Designing a helical minibinder against a molybdopterin converting factor subunit

A glutamate in the middle of three consecutive acidic loop residues is the most distinctive feature of this site on the molybdopterin converting factor small subunit from Parvularcula. Beside it lies a patch of hydrophobic strand residues, and beyond that a glycine leads into a helix bearing an aspartate. All the structures and binding outcomes here come from computation, and none has been measured.

Target sequence: MHVIFLGKFGDRFGPEAEIETDGLSTVADVMKRFDEDGALTASSTICVLDEEVVKPSAVIFGARELAFLPPVSGG

Starting binder, 73 residues: SKEEIFRQLRATVEEELSRLSSKLERLKRRLEEAGEGEGAEEIRREIRQVEREIRRQARELDFIINKLARAEQ

Backbone model:
Amino acid sequence: MHVIFLGKFGDRFGPEAEIETDGLSTVADVMKRFDEDGALTASSTICVLDEEVVKPSAVIFGARELAFLPPVSGG
Amino acid sequence: SKEEIFRQLRATVEEELSRLSSKLERLKRRLEEAGEGEGAEEIRREIRQVEREIRRQARELDFIINKLARAEQ
Repeated sequence: MHVIFLGKFGDRFGPEAEIETDGLSTVADVMKRFDEDGALTASSTICVLDEEVVKPSAVIFGARELAFLPPVSGG
Repeated sequence: SKEEIFRQLRATVEEELSRLSSKLERLKRRLEEAGEGEGAEEIRREIRQVEREIRRQARELDFIINKLARAEQ
């Protein structure tokens, strides 16, 4: 699975990664693999699984790409 | 809908790129005014930071535009 870290996430985690999905079921499981301090798991992080905006509970089976975008700034 | 979300994200990123471009121009003028003087290195550091942010925003914009193109076909 190709993982893309956009915006500020790219500085923290690198712009991209390739991962094996063995033992991972959901987007949240992927987030936990990279996340040390909750930066990705913030409730307003935008998750894009292939072509769809999804919630962290979404199942990743069969997906090729997962992107994380930071939330839209309020001001 | 996902299209509306991506359109809103696009607008936000385009606005941020415009802001960063203006900031970069102001920093370049300040650097020219400082020349080899005190403060020039700090201004150069700020320029590098703004350029990195512009590259991040441009990359995000490219991602959003590609998702919108697929949704609209």

The binder meets the target with two helices. From the first, Ile5, Phe6, Leu9 and Thr12 cover target Ile46, Val48, Val53 and Val72. From the second, Phe63 rests on target Leu6, Val48, Ala67 and Leu69, while Lys67 and Arg70 pair with that central target glutamate, Glu51. Each design is made from the running best and compared with it, and substitutions are always in the binder.

The first design has phenylalanine in place of Arg56 and arginine in place of Lys67. Arg56 touches target Gly7 and forms a salt bridge with Asp11, while Lys67 pairs with target Glu51 and Glu65 and hydrogen bonds to the Asp50 backbone. Together the substitutions are predicted to be neutral. Phe56 lies against target Gly7, Gly10 and Asp11, and Arg67 keeps the Glu65 bridge. Binder Arg52 takes over the pairing with Asp11, which may offset the lost bonds.

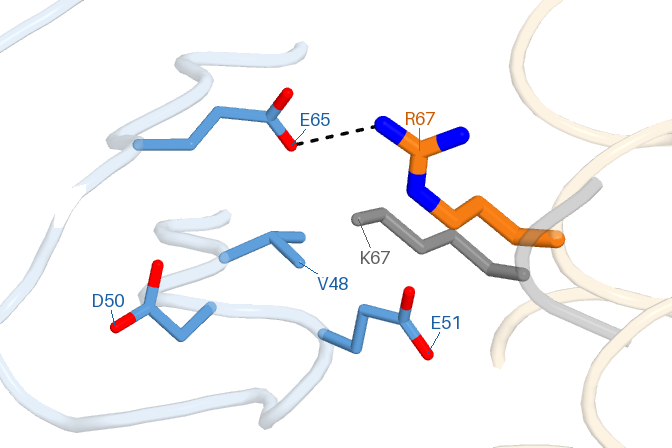
Arginine in place of Lys67 near target Asp50, Glu51 and Glu65, with the old side chain gray, the new one orange and target residues blue. Dashes in these pictures mark polar contacts in a single prediction; the discussion ignores those that don't recur across predictions.

Next comes lysine in place of Arg56, the partner of target Gly7 and Asp11. Predicted binding stays about the same. Lysine gives up the Gly7 contact but keeps the salt bridge, so the two basic side chains seem roughly interchangeable here.

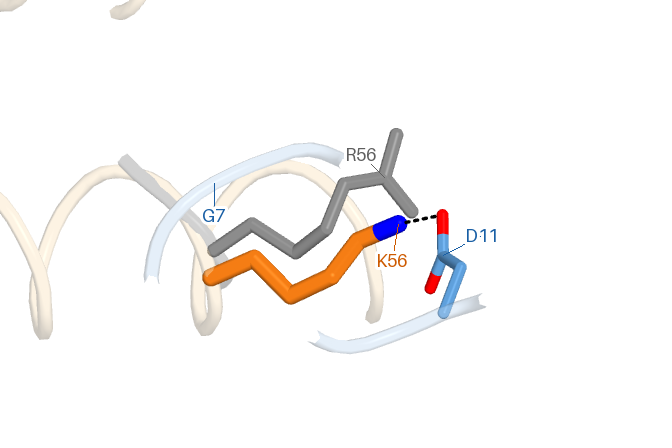
Lysine in place of Arg56, with target Gly7 and Asp11.

Tyrosine in place of Arg59 removes a side chain that touches target Leu6 and hydrogen bonds to the backbone of Phe5 and Pro15. The predicted effect is negligible. The tyrosine still meets Leu6 and bonds to target Glu16, apparently an even trade.

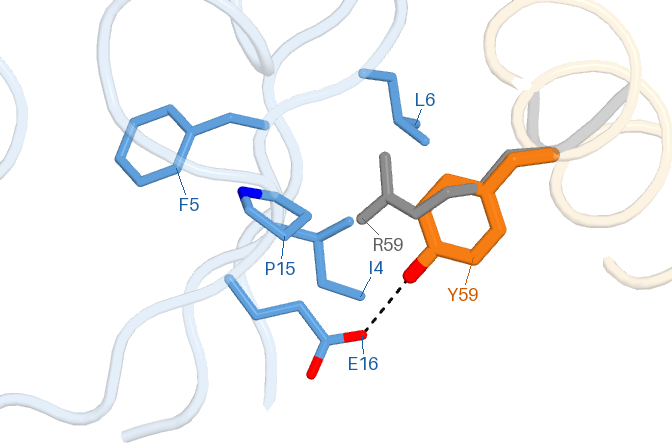
Tyrosine in place of Arg59, with target Phe5, Leu6, Pro15 and Glu16.

Another design puts asparagine in place of Phe63, which covers the hydrophobic strand patch, and lysine in place of Arg70, which pairs with target Glu51. It is a far poorer predicted binder, and no reliable bound arrangement emerges. The likelier cause is the exchange of a large nonpolar ring for a small polar amide, since position 70 keeps its charge, but neither substitution is tested alone.

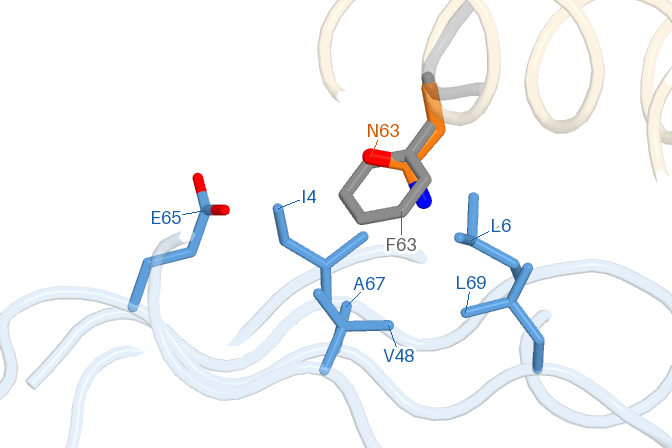
Asparagine in place of Phe63, overlaid on the earlier design's pose, with target Leu6, Val48, Ala67 and Leu69.

Arginine in place of Lys2 comes with glutamine in place of Glu53. Lys2 forms a salt bridge with target Glu52, whereas binder Glu53 has no lasting contact. The pair is expected neither to help nor to hurt. Arg2 preserves the bridge and adds a hydrogen bond to the target Glu51 backbone, to no evident gain, and Gln53 stays off the target.

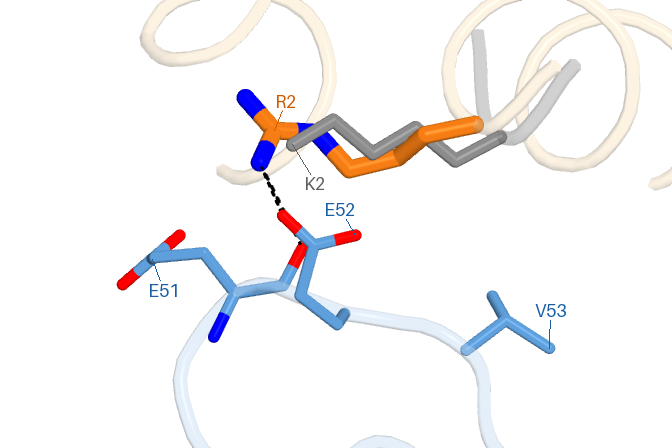
Arginine in place of Lys2, with target Glu51, Glu52 and Val53.

Glutamine in place of Ser21 alters a first-helix position away from the interface. This is predicted to be neutral. The glutamine finds no target partner either, and the starting design remains the running best.

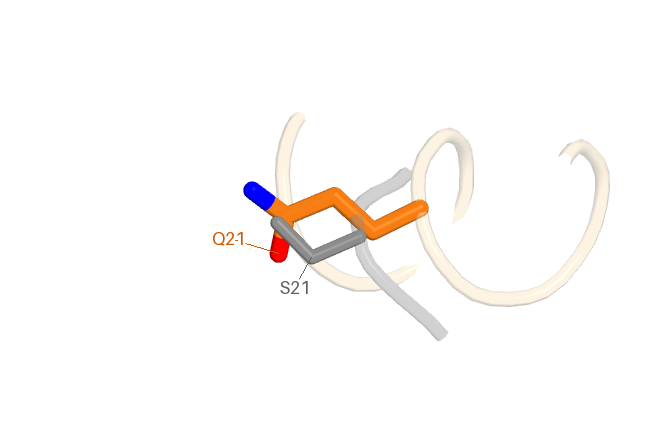
Glutamine in place of Ser21, with no target residue close enough to draw.

The next design has asparagine in place of Val13, which makes no steady target contact, and histidine in place of Arg56, which pairs with target Asp11. It is predicted to improve binding and becomes the running best. His56 touches target Gly7 and hydrogen bonds to Asp11, while Asn13 stays out of contact. Binder Glu60 now reaches target Gly7 and Pro70, and binder Arg59 loses its backbone bonds. A shorter polar residue at 56 may let the helix sit differently against the glycine, though the credit cannot be divided between the substitutions.

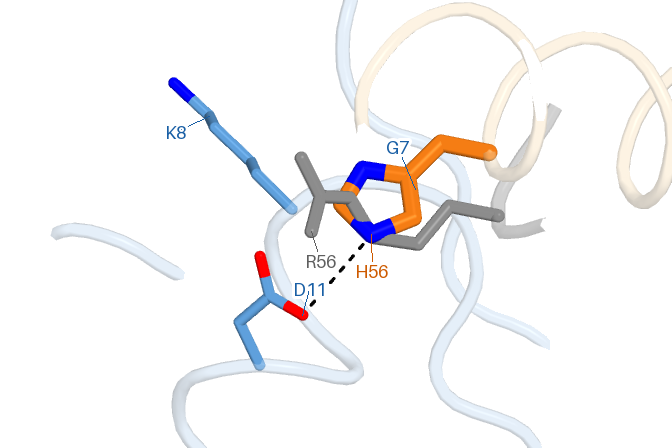
Histidine in place of Arg56, with target Gly7, Lys8 and Asp11.

Glutamine then goes in place of His56, the residue bonded to target Asp11, and asparagine in place of Arg59, which now only grazes target Leu6 and Pro15. The result is a better predicted binder, and both are carried forward. Gln56 keeps the Asp11 bond and lies against target Gly7 and Lys8, while Asn59 bonds to the Gly7 backbone. Glycine leaves its backbone accessible, which plausibly suits these compact amides, although their separate contributions are unknown.

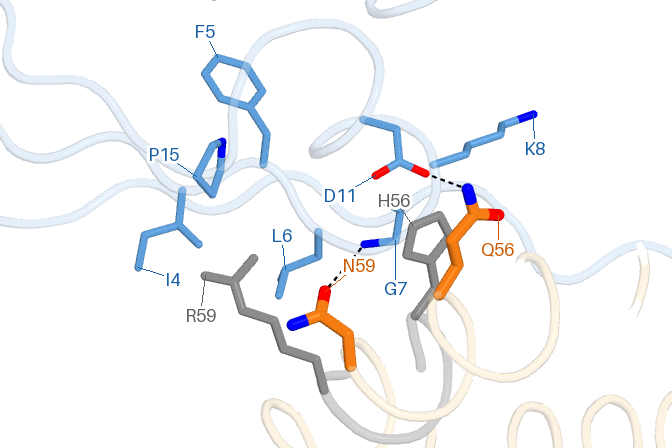
Glutamine in place of His56 and asparagine in place of Arg59, with target Leu6, Gly7, Lys8 and Asp11.

Glutamine in place of Lys67 changes the residue that engages target Asp50, Glu51 and Glu65. This is predicted to impair binding severely, and the binder can no longer be placed with confidence. The acidic cluster probably needs a positive charge, which would also explain why arginine is tolerated here in the first design.

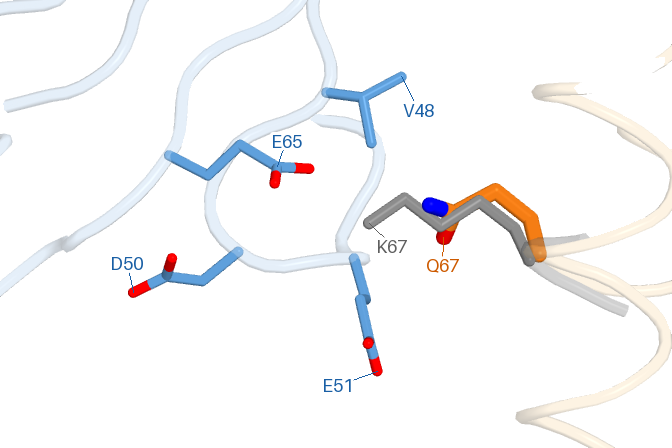
Glutamine in place of Lys67, with target Val48, Asp50, Glu51 and Glu65.

Glutamate in place of Leu9 is combined with tyrosine in place of Glu60. Leu9 touches target Ile46, and Glu60 sits against target Leu6, Gly7 and Pro70. The predicted effect is strongly negative, with no trustworthy complex to inspect. A charge beside an isoleucine could be costly, as could a bulky ring at a close approach, and either or both may be responsible.

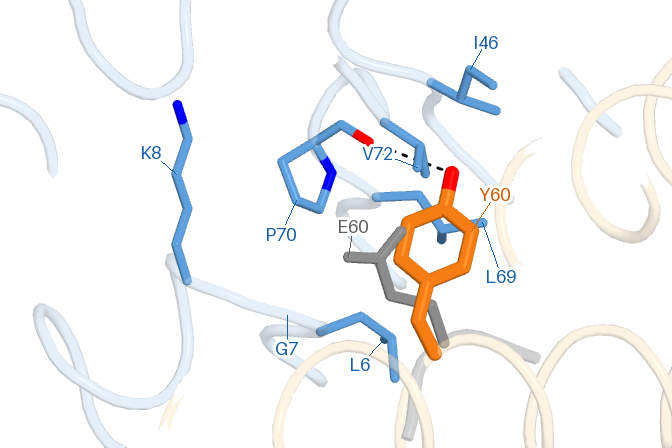
Tyrosine in place of Glu60, with target Leu6, Gly7, Leu69 and Pro70.

Tyrosine in place of Arg19, which just brushes target Gly75, accompanies valine in place of Ile64, which rests on target Leu69. This combination is expected to hurt. Tyr19 makes no steady contact, and Val64 scarcely reaches Leu69. Being one carbon shorter, valine may leave the hydrophobic patch less well covered, though position 19 could also contribute.

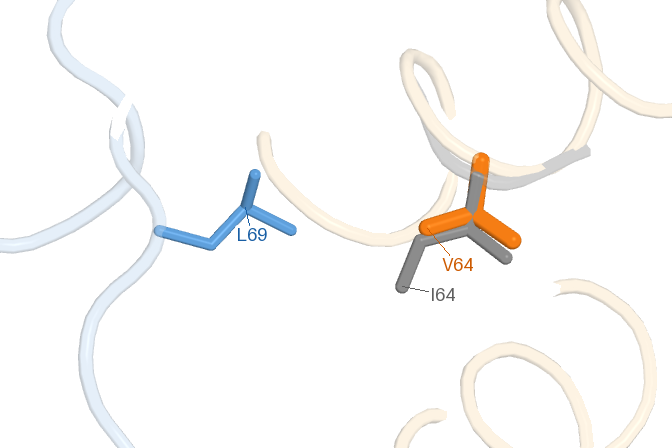
Valine in place of Ile64, with target Leu69.

Isoleucine in place of Arg52 changes a second-helix residue in only marginal contact with target Asp11. The substitution is predicted to be beneficial and joins the running best. Isoleucine hardly touches Asp11 either, but binder Arg55 now forms a salt bridge with it. The benefit may be indirect, with the removal of one arginine letting its neighbor take up the aspartate.

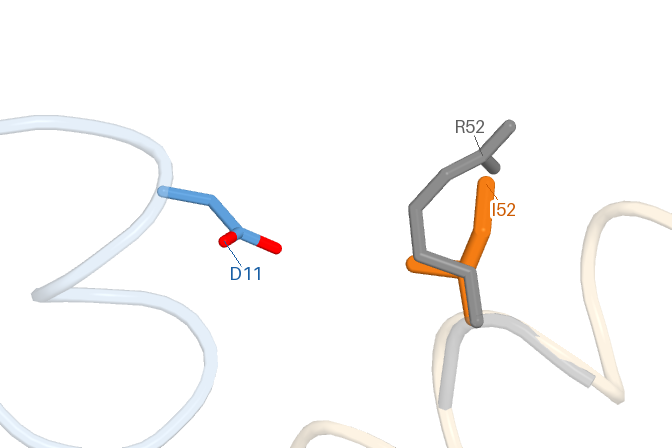
Isoleucine in place of Arg52, with target Asp11.

Arginine in place of Lys2 returns, now with valine in place of Glu60. At this stage Lys2 only skims target Glu51 and Glu52, and Glu60 lies on target Leu6, Gly7 and Pro70. The predicted effect is positive, and both are kept. Arg2 forms a salt bridge with Glu52, while Val60 nestles among target Leu6, Leu69 and Pro70. A small nonpolar side chain should suit those neighbors better than a carboxylate. The earlier neutral design containing Arg2 also points toward valine as the cause, but its background differs.

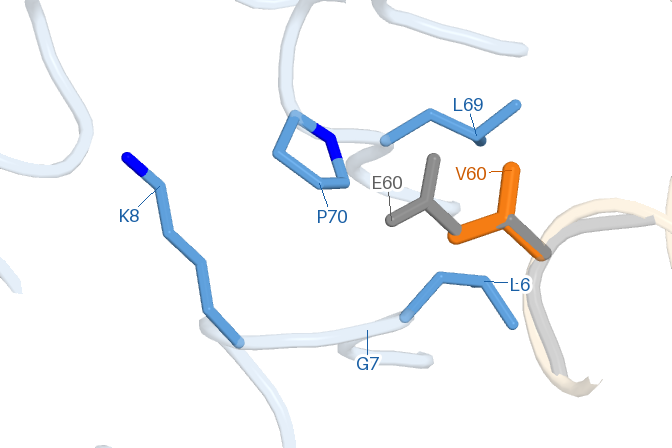
Valine in place of Glu60, with target Leu6, Gly7, Leu69 and Pro70.

A further design has aspartate in place of Thr12, which touches target Val72, and proline in place of Ala40, a second-helix residue outside the interface. Predicted binding is essentially unchanged, so neither is kept. Asp12 largely loses Val72 and Pro40 makes no steady contact, suggesting that the threonine contributes little.

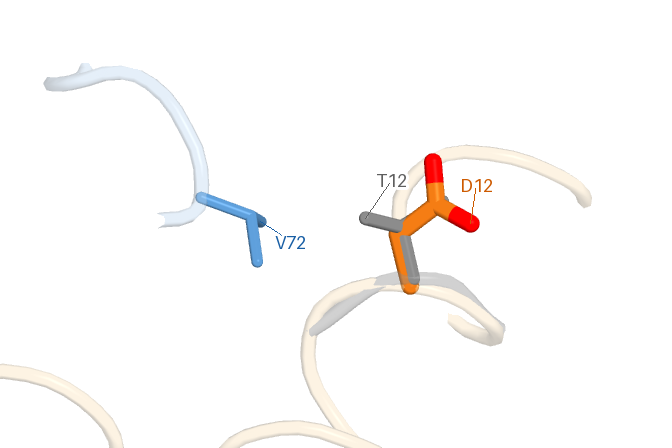
Aspartate in place of Thr12, with target Val72.

Arginine in place of Lys23 affects a first-helix residue with no regular target partner. It is predicted to be neutral. The arginine also stays clear of the target and preserves the charge, so there is little reason for a difference.

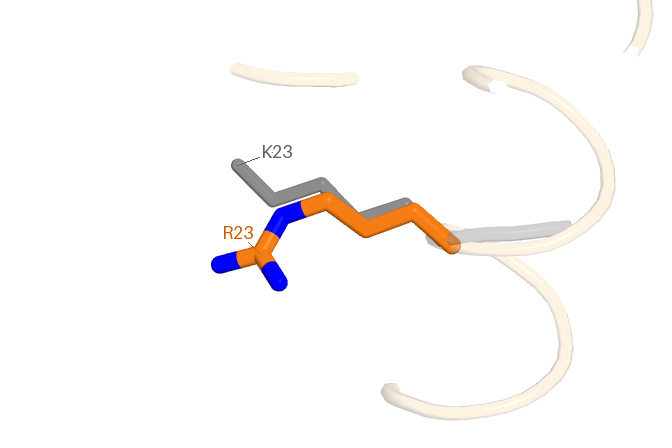
Arginine in place of Lys23, with no target residue in range.

The same arginine in place of Lys23 is then paired with threonine in place of Gly37, a loop residue that likewise lies off the target. This is neither a better nor a poorer predicted binder. Neither new residue reaches the interface, and binder Arg2 loses some packing against target Glu52 at no apparent cost.

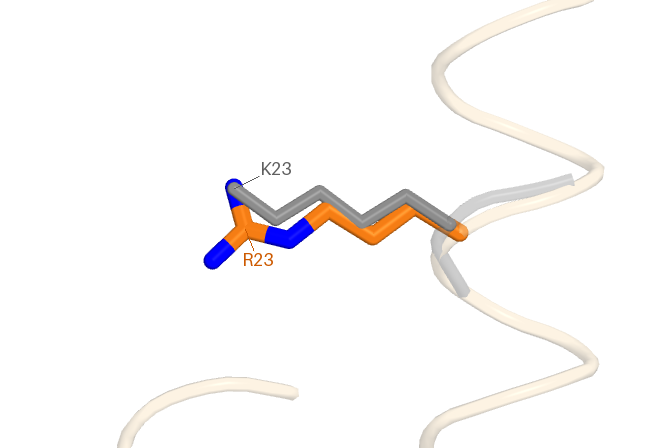
Arginine in place of Lys23 in the paired design, with no target residue near enough to show.

Glutamine in place of Ala11 and leucine in place of Ala71 enlarge two residues that lack steady target contacts. No real change in binding is predicted, and the running best stands. Gln11 remains free and Leu71 meets target Glu51, but binder Arg2 loses its contact with Glu51 and its bridge to target Glu52. The gain and losses may cancel.

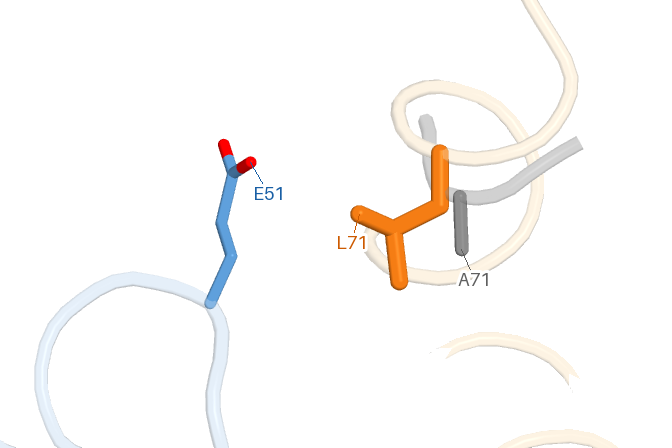
Leucine in place of Ala71, with target Glu51.

Phenylalanine in place of Val60 changes the residue lying among target Leu6, Leu69 and Pro70. It is predicted to be strongly deleterious. The ring keeps Leu69 and Pro70 but trades Leu6 for target Val72, and binder Ile64 loses its hold on Leu69. The space seems too tight for an aromatic ring, which also fits the design containing Tyr60.

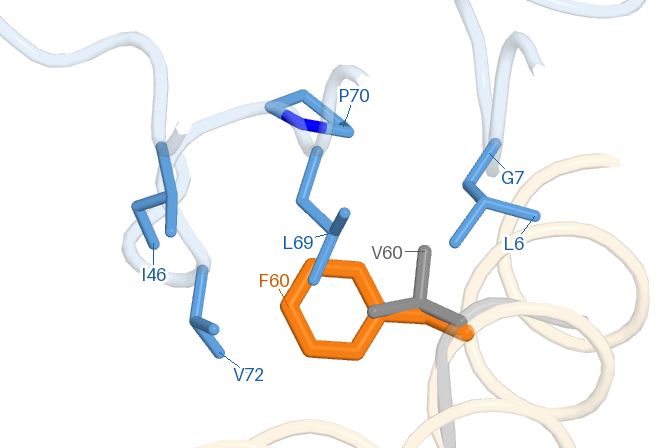
Phenylalanine in place of Val60, with target Leu6, Leu69, Pro70 and Val72.

The best design overall carries Arg2, Asn13, Ile52, Gln56, Asn59 and Val60. It is a far better predicted binder than the start, and its interface is modelled with confidence.

Final sequence: SREEIFRQLRATNEEELSRLSSKLERLKRRLEEAGEGEGAEEIRREIRQVEIEIRQQANVLDFIINKLARAEQ

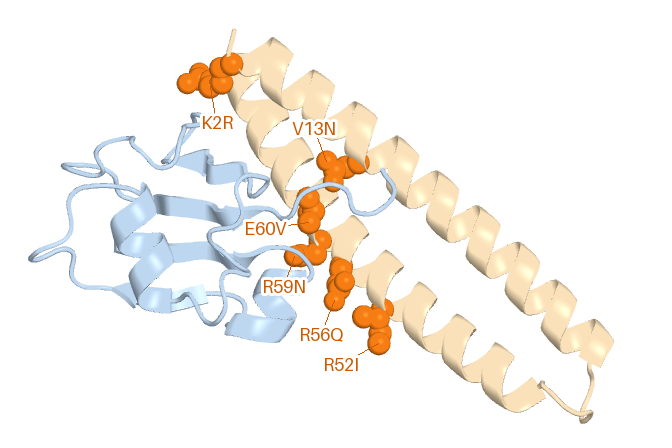
The whole final complex, with the target pale blue, the binder pale orange and side chains that differ from the start as orange spheres.

For this target, the predictions favor a closely fitted hydrophobic center. On the binder's second helix, that means a large nonpolar ring at 63 over the strand patch, a small nonpolar residue such as valine at 60, and probably the full reach of isoleucine at 64. From the first helix, Ile5 and Phe6 cover target Val53 and Val48, though neither is varied.

Around that center, the predictions favor a positive charge at binder position 67 facing target Glu51 and Glu65, with Arg2 and Arg70 adding salt bridges along the acidic loop. Near target Gly7 and Asp11, they favor compact hydrogen-bonding residues at binder positions 56 and 59, with isoleucine at 52 and Arg55 supplying the salt bridge.

The clearest things to avoid are a neutral residue at 67 and an aromatic ring at 60. Paired substitutions also cast doubt on a small polar residue at 63, an acid at 9 and a shorter side chain at 64. The substitutions tried at outlying positions 11, 21, 23, 37 and 40 make little predicted difference.